# An antibody Fv against an Hsp20/alpha crystallin family protein

Target, an Hsp20/alpha crystallin family protein: MTSKTHLTESDPLVRRYDYGDAVIVAADLGVDDDRVAVDVVQDTAIVTRDDSPTDQYELPVPDGDSTRAFINNGVVTVEVSR

Starting Fv, numbered sequentially along each chain: VH: QVQLQESGAEVMKPGASVKISCKATGYDFTRSVMEWMKQRPGGGLEYIGEIKPKSGETYYNEKFKGKATFTADTSSNTAYMQLSSLTSEDSAVYYCARDFNADIYWGQGTTLTVSS VL: DIELTQSPATLSVTPGDSVSLSCRASQSIRFYLHWYQQKSHEPPRLLIKYASKLLSGIPSRFSGSGSGTDFTLSINSVETEDFGMYFCGQADYYPVTFGGGTKLEIK

This is the structural model for those sequences.
Amino acid sequence: MTSKTHLTESDPLVRRYDYGDAVIVAADLGVDDDRVAVDVVQDTAIVTRDDSPTDQYELPVPDGDSTRAFINNGVVTVEVSR
Amino acid sequence: QVQLQESGAEVMKPGASVKISCKATGYDFTRSVMEWMKQRPGGGLEYIGEIKPKSGETYYNEKFKGKATFTADTSSNTAYMQLSSLTSEDSAVYYCARDFNADIYWGQGTTLTVSS
Amino acid sequence: DIELTQSPATLSVTPGDSVSLSCRASQSIRFYLHWYQQKSHEPPRLLIKYASKLLSGIPSRFSGSGSGTDFTLSINSVETEDFGMYFCGQADYYPVTFGGGTKLEIK
Repeated sequence: MTSKTHLTESDPLVRRYDYGDAVIVAADLGVDDDRVAVDVVQDTAIVTRDDSPTDQYELPVPDGDSTRAFINNGVVTVEVSR
Repeated sequence: QVQLQESGAEVMKPGASVKISCKATGYDFTRSVMEWMKQRPGGGLEYIGEIKPKSGETYYNEKFKGKATFTADTSSNTAYMQLSSLTSEDSAVYYCARDFNADIYWGQGTTLTVSS
Repeated sequence: DIELTQSPATLSVTPGDSVSLSCRASQSIRFYLHWYQQKSHEPPRLLIKYASKLLSGIPSRFSGSGSGTDFTLSINSVETEDFGMYFCGQADYYPVTFGGGTKLEIK
């Protein structure tokens, strides 16, 4: 069982960008390691770090037709397409 | 490929202690939680608790505090559970399970029989 | 502790039937519900994590749904290898708890 940190859109490290046919939610986790696992379940992206795998972040994301997620330089990005 | 090899079946007398081992291969032992479960005859599953091998941090289900003790040896990639003051209620199959992001993989189980 | 109630206790079916297994939680566990299959003399095998995420290598005839307190495991067109015990387990609150199981057996 893992410890969970719930992020909200009010967190200063979280940004949401609405482009009409897509929404991008980005979270700056400040990690030195680009190795994370991201699962999207319902309205939540669950982010697990390779260097702290017993800790997870919960990131709210909108529903959509397709979802992809990636991390670059410690920033987790979730793209939801309508 | 994740593998969890538990120690062999044990037959013990009441009042004794036993130490069950769980050797991990195929993944980074320090990057997961090791959980321990009990399954009695009739199939019911109980969570005993867990250890984070990197830090040594443990959580015990209240029902098993004083009964179970977890340790982990990162040099041998082996987790241990000691059961103390055995009674017939401790007769069960005991599983270790590796938990990483809810990708849960169970060992083969260790059958413990406590008979007077 | 979160109580998980599985129903029915036993489900007798013919191969090719479609079935649904229920798991109810005593309070909301959001989507932190996992489904396990256990065949005789084997350890449990994880089928579905987070209520609906099918694990790699699990046949697509298995699916999961639900959130909060009411969860369903569905098997579309049961195969002979599917007979056995099915457990739900929750991982939202300490201690982790399991349902009592549903036995899927041949009619």

All structures and binding outcomes here are computed predictions, not measurements.

## The light-chain aromatics and heavy CDR3

The first trial is heavy D99→V / light F31→L / light Y50→R / light D92→E. This variant is predicted to bind far less strongly than the baseline, the best design so far. In the baseline, light F31 and Y50 cover target V41 and I46, and light Y50 hydrogen-bonds to target Q56; the other two positions contribute little contact. The variant has no reliable pose, but removing both rings from a hydrophobic patch is a plausible cause.

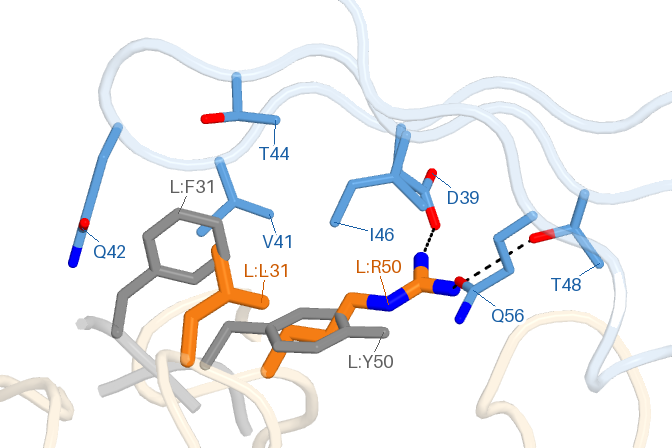
Light Y50→R and F31→L near target V41, I46 and Q56, with old side chains gray, new ones orange and target residues blue. The close-ups each come from a single predicted structure, whose polar contacts are dashed; the discussion ignores those that don't recur across predictions.

Judged against the baseline, heavy S32→L / heavy N101→R / light Y32→F / light K53→Q confers diminished predicted binding. Heavy N101 had hydrogen-bonded to target D39, T48 and Q56, whereas arginine only rests against target A37. Light F32 lacks the hydroxyl for bonding to target E58, and light Q53 lacks the charge for pairing with target D39. The pose shifts, and new packing of heavy L32 on target D50 apparently cannot compensate.

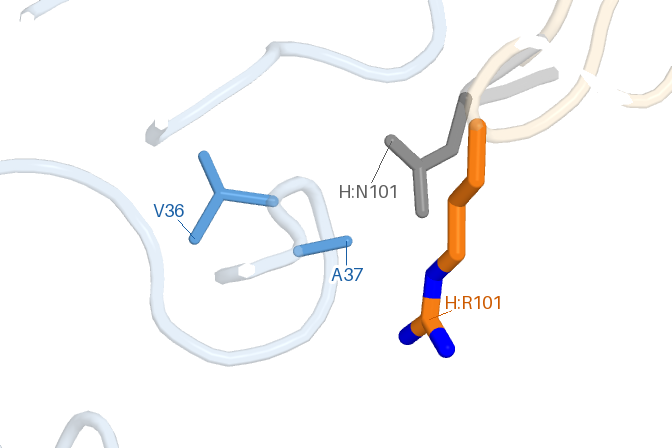
Heavy N101→R near target V36 and A37, with the old binder laid onto the new pose.

With heavy R31→F / heavy N101→P / light R30→N / light Y32→F, binding is expected to fall steeply below the baseline. No dependable pose emerges. The substitutions remove the groups that formed salt bridges from heavy R31 to target D50 and from light R30 to target E58, along with the hydrogen-bonding groups of heavy N101 and light Y32. An acidic surface probably loses too many partners at once.

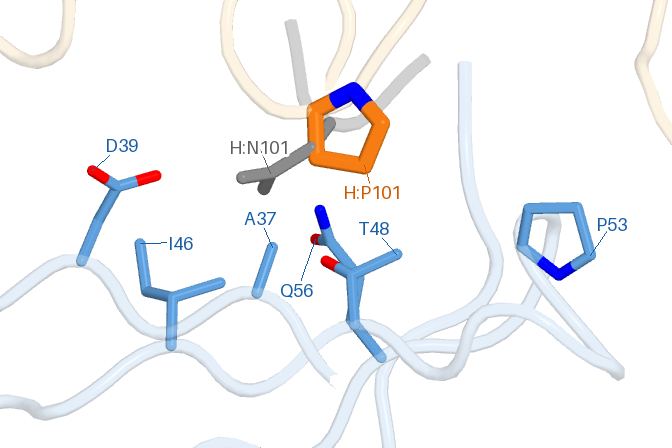
Heavy N101→P laid onto the earlier pose, near target D39, T48 and Q56.

The heavy K52→R / heavy D99→S / heavy N101→Q / light F31→G variant is predicted to perform far worse than the baseline, and cannot be placed with confidence. Heavy K52 and D99 had little contact to lose. More likely, glycine uncovers the patch around target V41 and I46, or the longer glutamine misplaces the amide that heavy N101 presented to target T48.

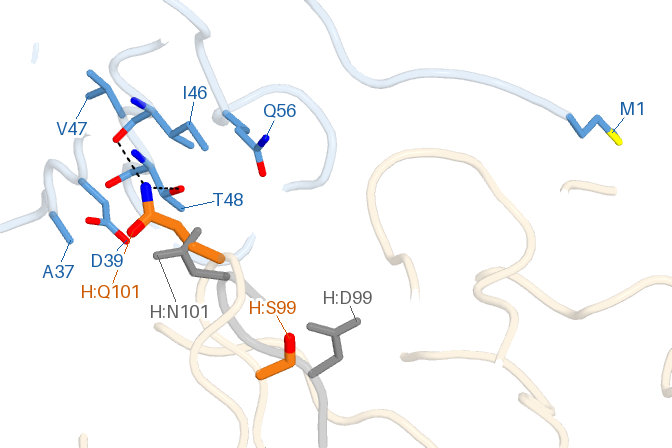
Heavy N101→Q and D99→S, with target D39, T48 and Q56.

In the model, heavy S32→G / heavy E50→Q / light Y32→Q / light A91→V seems to bind less strongly than the baseline. Light Q32 hydrogen-bonds to target Q56 and E58 but gives up the ring's packing on target K4. Light V91 keeps its backbone bond to that lysine, and the heavy-chain replacements only graze the target. As the pose shifts, heavy V33 and F100 lose their packing on target T54 and P53, which may outweigh the new bond.

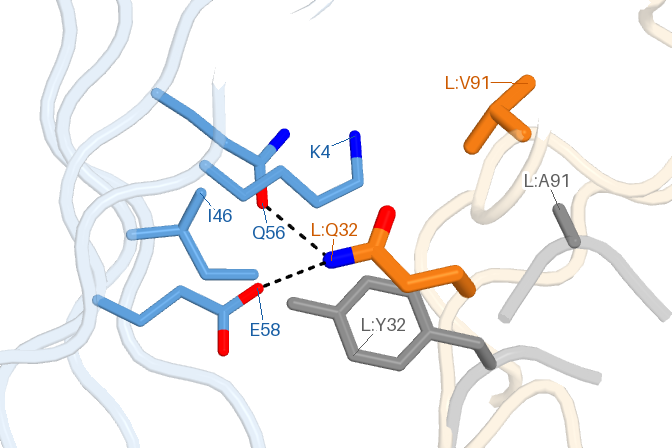
Light Y32→Q and A91→V near target K4, Q56 and E58.

## The rim of the interface

Judged against the baseline, heavy F100→V / light R30→Q confers greatly diminished predicted binding, with no trustworthy pose. Heavy F100 had lain against target T48 and P53 at the tip of CDR3, while light R30 in CDR1 paired with target E58. Valine has less reach and glutamine no charge, though the two effects cannot be separated.

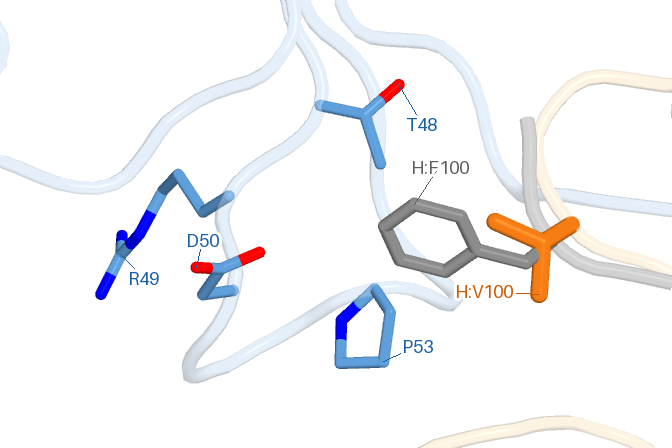
Heavy F100→V laid onto the earlier pose, near target T48 and P53.

With light R30→K / light Y93→S, binding is expected to increase relative to the baseline. Lysine preserves the salt bridge to target E58. Light Y93 in CDR3 had only brushed target M1, and serine makes no lasting contact, but neighbouring light Y94 gains a hydrogen bond to the backbone of target M1. Removing an underused ring may let the loop settle. Both substitutions enter the baseline.

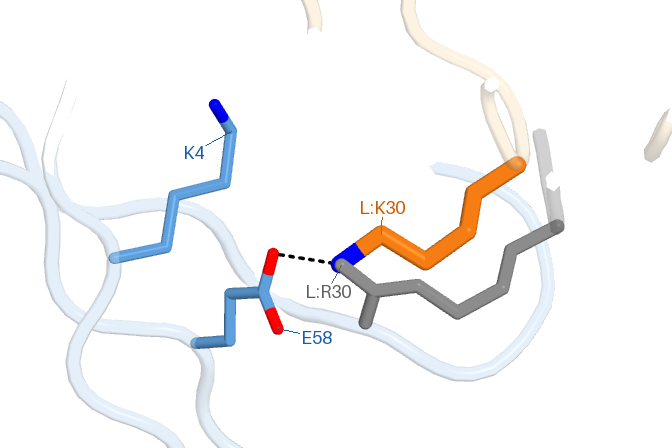
Light R30→K near target K4 and E58.

The heavy F100→H / light K30→W variant is predicted to perform on par with the baseline. Histidine loses the phenylalanine's packing, by now on target A37, T48 and D50, and tryptophan loses the salt bridge to target E58. Light Y32 gains a bond to target Q56, while heavy N101 loses one to target D39. The contacts do not explain the tie, and the baseline stands.

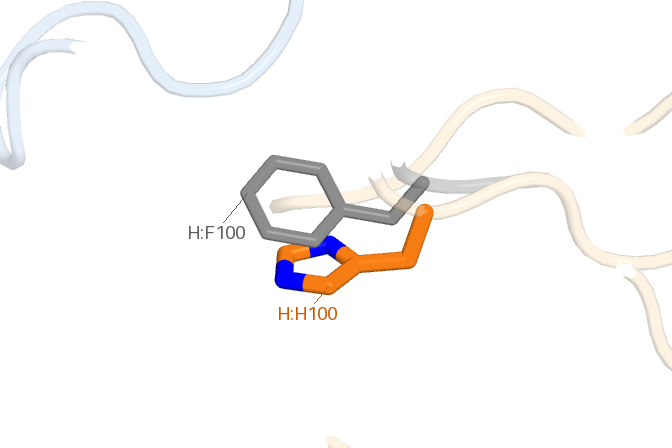
Heavy F100→H, with the old binder laid onto the new pose and no target residue close enough to draw.

## The strand face around target D39 and T48

Heavy Y59→R / heavy N101→T / light F31→N / light Y32→D is predicted to bind far less strongly than the baseline, and yields no credible pose. Heavy Y59 had no steady contact, but heavy N101 bonded to target D39 and T48. Light N31 offers a polar group to the hydrophobic patch, and light D32 brings a negative charge to a position facing target E58, where repulsion is likely.

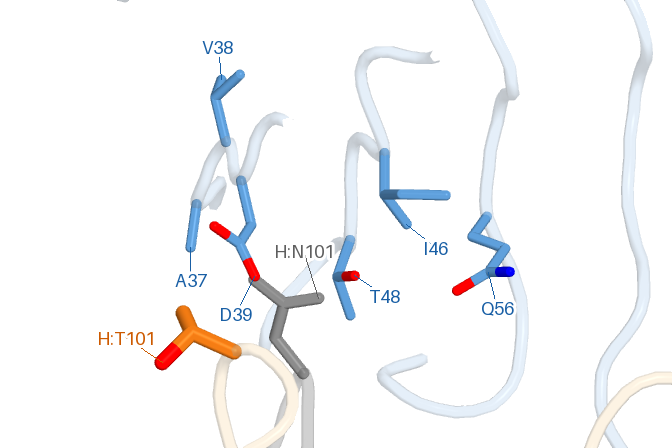
Heavy N101→T near target A37, D39 and T48.

Judged against the baseline, heavy S32→Q / heavy N101→I confers essentially no change in predicted binding. Isoleucine forfeits the bonds to target D39 and T48. In a shifted pose, however, heavy Q32 packs on target D50, heavy R31 pairs with target D34, and heavy V33 and D99 meet target D51 and P53. Contacts with these loops seem able to replace the asparagine's bonds. The baseline is kept.

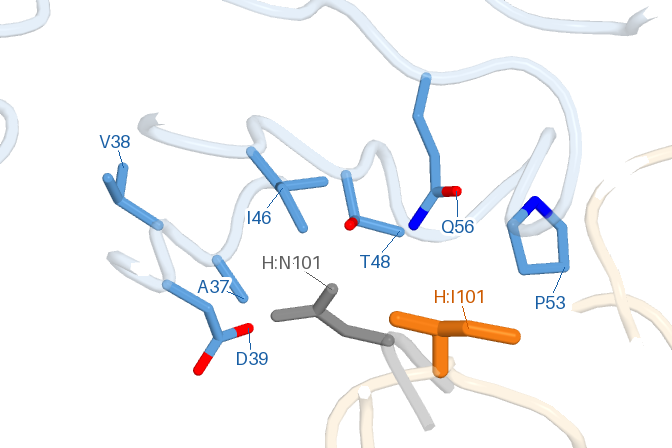
Heavy N101→I near target A37, D39 and T48.

With light Y50→N / light Y94→R, binding is expected to drop far below the baseline. Light Y50 in CDR2 had spanned target D39, V41 and I46 and bonded to target Q56; asparagine retains only target V41. Light R94 packs on target M1 and T2 but loses the backbone bond to the former. The shrunken coverage of the strands is the likelier cause.

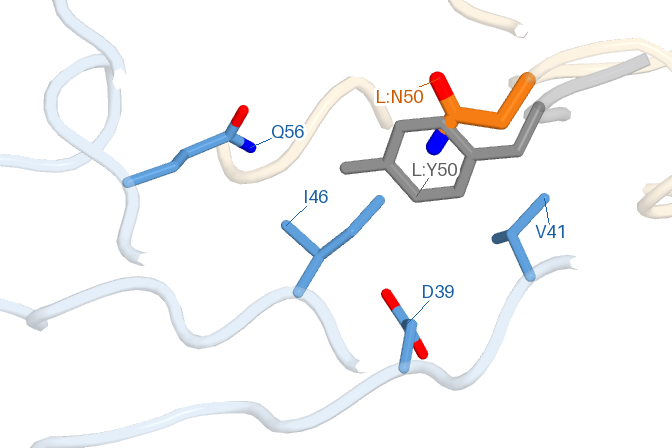
Light Y50→N near target D39, V41, I46 and Q56.

The heavy N101→R / light Y32→F / light K53→N / light D92→Y variant is predicted to perform worse than the baseline. Heavy R101 now forms a salt bridge with target D39, but light N53 surrenders one to the same residue. Light F32 keeps its packing without the bond to target E58, and light Y92 loses a backbone bond to target K4. The new charge pair apparently fails to cover these losses.

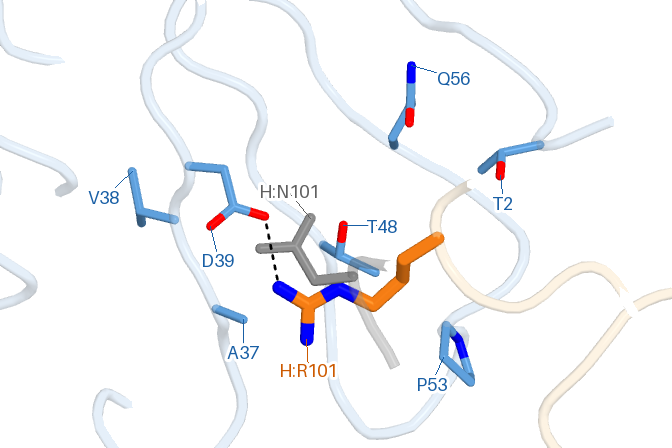
Heavy N101→R near target A37, D39 and T48.

Heavy K52→R / heavy N101→I / light Y32→D / light D92→G seems, by prediction, to bind far less strongly than the baseline. Its pose is unresolved. Heavy I101 was tolerated earlier alongside heavy Q32, and heavy K52 only skimmed the target. Suspicion falls on light D32, again facing target E58, and on glycine loosening the light CDR3 backbone that bonded to target K4.

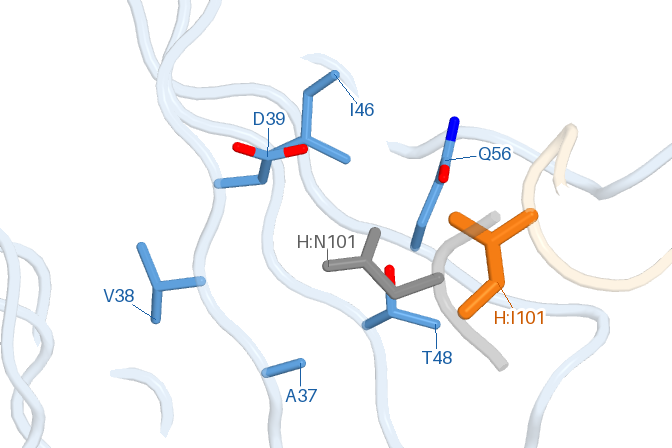
Heavy N101→I with target D39, T48 and Q56.

## The loops around target R35 and D50

Judged against the baseline, heavy R31→N / light F31→T confers much weaker predicted binding. Heavy R31 in CDR1 had packed on target R35 and D50 and formed a salt bridge with the latter; asparagine scarcely reaches either. Relief from the like charge of target R35 appears not to make up for this. Light T31 keeps only target V41 of the phenylalanine's four-residue patch, although light Y32 takes over target I46.

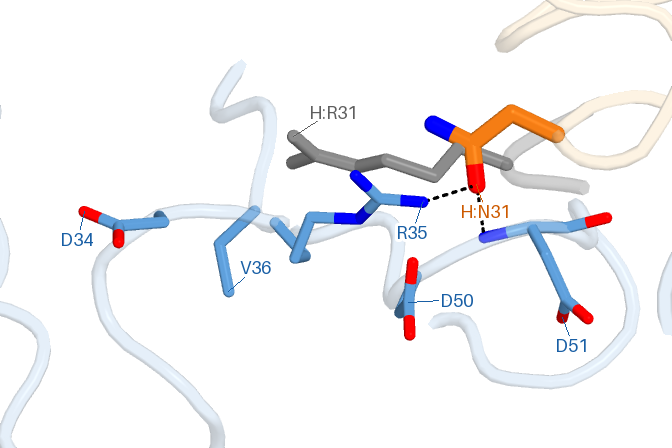
Heavy R31→N near target R35, D50 and D51.

With heavy S55→N / heavy N101→Y / light F31→V / light D92→Y, binding is expected to rise above the baseline. Heavy Y101 trades the bonds to target D39 and T48 for bonds to the backbone of target R35 and V36, and packs against both, as well as target A37, T48, R49 and D50. This broad fit probably drives the gain, though it is not tested alone.

Light Y92 packs on target K4, and heavy N55 makes no steady contact. Light V31 retains only target V41, with light Y32 again covering target I46, so a small residue at light 31 can be tolerated. All four substitutions are carried forward.

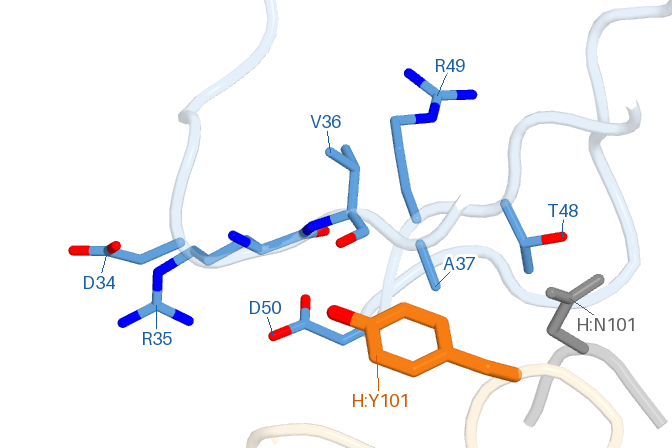
Heavy N101→Y near target R35, V36, A37, T48 and D50.

The heavy A102→R / light Y94→L variant is predicted to perform better than the baseline. Alanine made no lasting contact, whereas the long arginine reaches from heavy CDR3 to pack on target P53 and T54, without a salt bridge. Light L94 gives up the hydrogen bond and packing that tyrosine had lately made with target T54, which suggests that the arginine supplies the gain. This variant becomes the baseline.

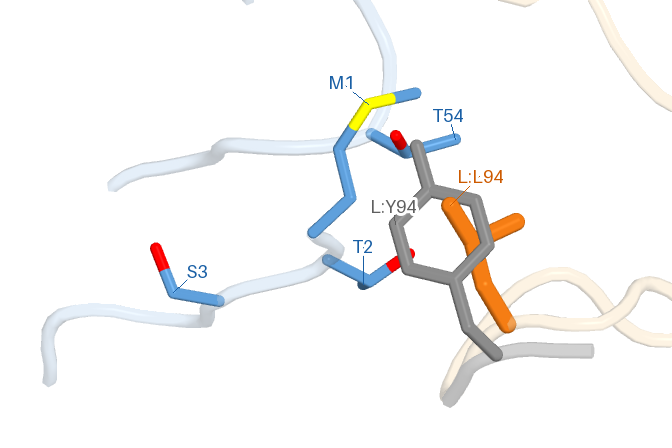
Light Y94→L near target M1 and T54.

Heavy Y101→F / light V31→A / light Y50→G / light Y92→N is predicted to bind far less strongly than the baseline, with no convincing pose. Phenylalanine lacks the hydroxyl that presumably bonded to the backbone of target R35 and V36. The light-chain substitutions strip bulk from contacts with target V41, I46 and K4, and glycine removes the bonds to target T48 and Q56. Both chains probably lose their footing.

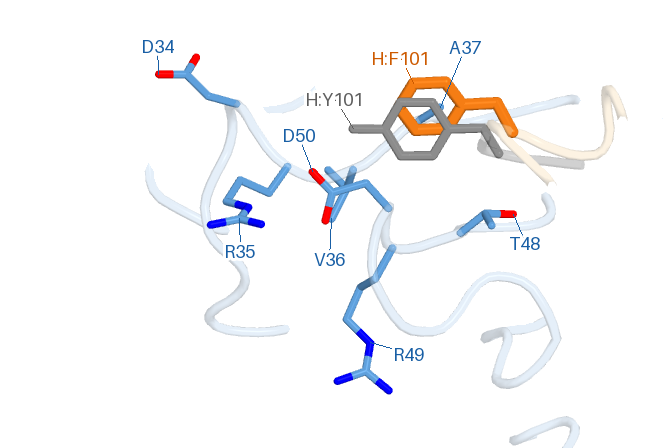
Heavy Y101→F laid onto the earlier pose, near target R35, V36 and A37.

Judged against the baseline, heavy Y101→N / light V31→F / light L94→Y / light V96→I confers diminished predicted binding. Three starting residues return: heavy N101 bonds to target D39 and T48, light F31 covers target V41, T44 and I46, and light Y94 bonds to target T54. Light I96 makes no steady contact. These recoveries seem worth less than the broad fit of heavy Y101 and the packing of heavy R102, which also disappears.

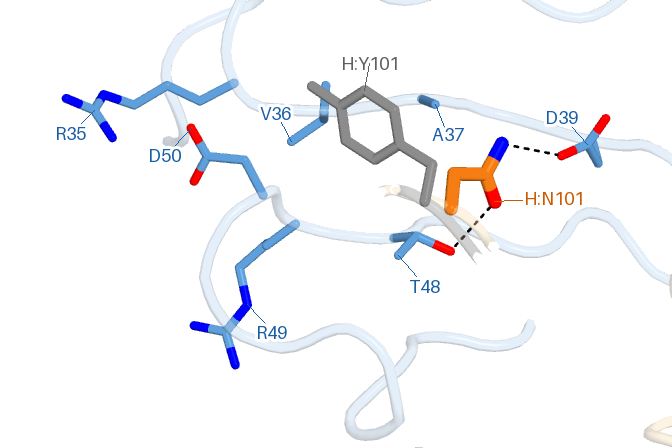
Heavy Y101→N near target R35, V36, D39 and T48.

## What the target wants from a binder

The best design carries heavy S55→N / N101→Y / A102→R and light R30→K / F31→V / D92→Y / Y93→S / Y94→L. It has a confidently modelled interface and is predicted to bind far better than the starting Fv.

Its sequence is: VH: QVQLQESGAEVMKPGASVKISCKATGYDFTRSVMEWMKQRPGGGLEYIGEIKPKNGETYYNEKFKGKATFTADTSSNTAYMQLSSLTSEDSAVYYCARDFYRDIYWGQGTTLTVSS VL: DIELTQSPATLSVTPGDSVSLSCRASQSIKVYLHWYQQKSHEPPRLLIKYASKLLSGIPSRFSGSGSGTDFTLSINSVETEDFGMYFCGQAYSLPVTFGGGTKLEIK

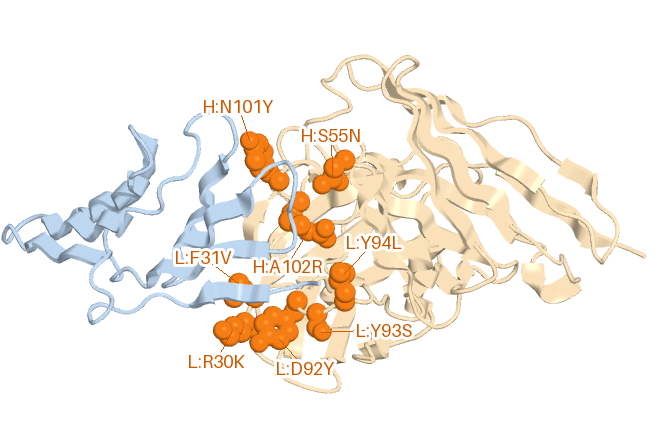
The whole final complex, with the target pale blue, the binder pale orange and side chains that differ from the start as orange spheres.

The predictions favor tyrosines that pack and hydrogen-bond at once. Heavy Y101 lies between the target's R35–A37 and T48–D50 segments, light Y50 covers target V41 and I46 while bonding to T48 and Q56, and light Y32 spans target K4, I46 and E58. Further packing comes from a long side chain at heavy 102 against target P53 and T54, a ring at light 92 against target K4, and a hydrophobic residue at light 31 against target V41.

Around these, the predictions favor positive charges facing the target's acids: heavy R31 at D50, light K49 and K53 at D39, and light K30 at E58, although the last could be lost without cost in one combination.

They disfavor replacing light Y50 or Y32, especially putting an acid opposite target E58, and removing heavy R31 or several polar partners at once. Because every trial combines substitutions, these preferences remain inferences about individual positions.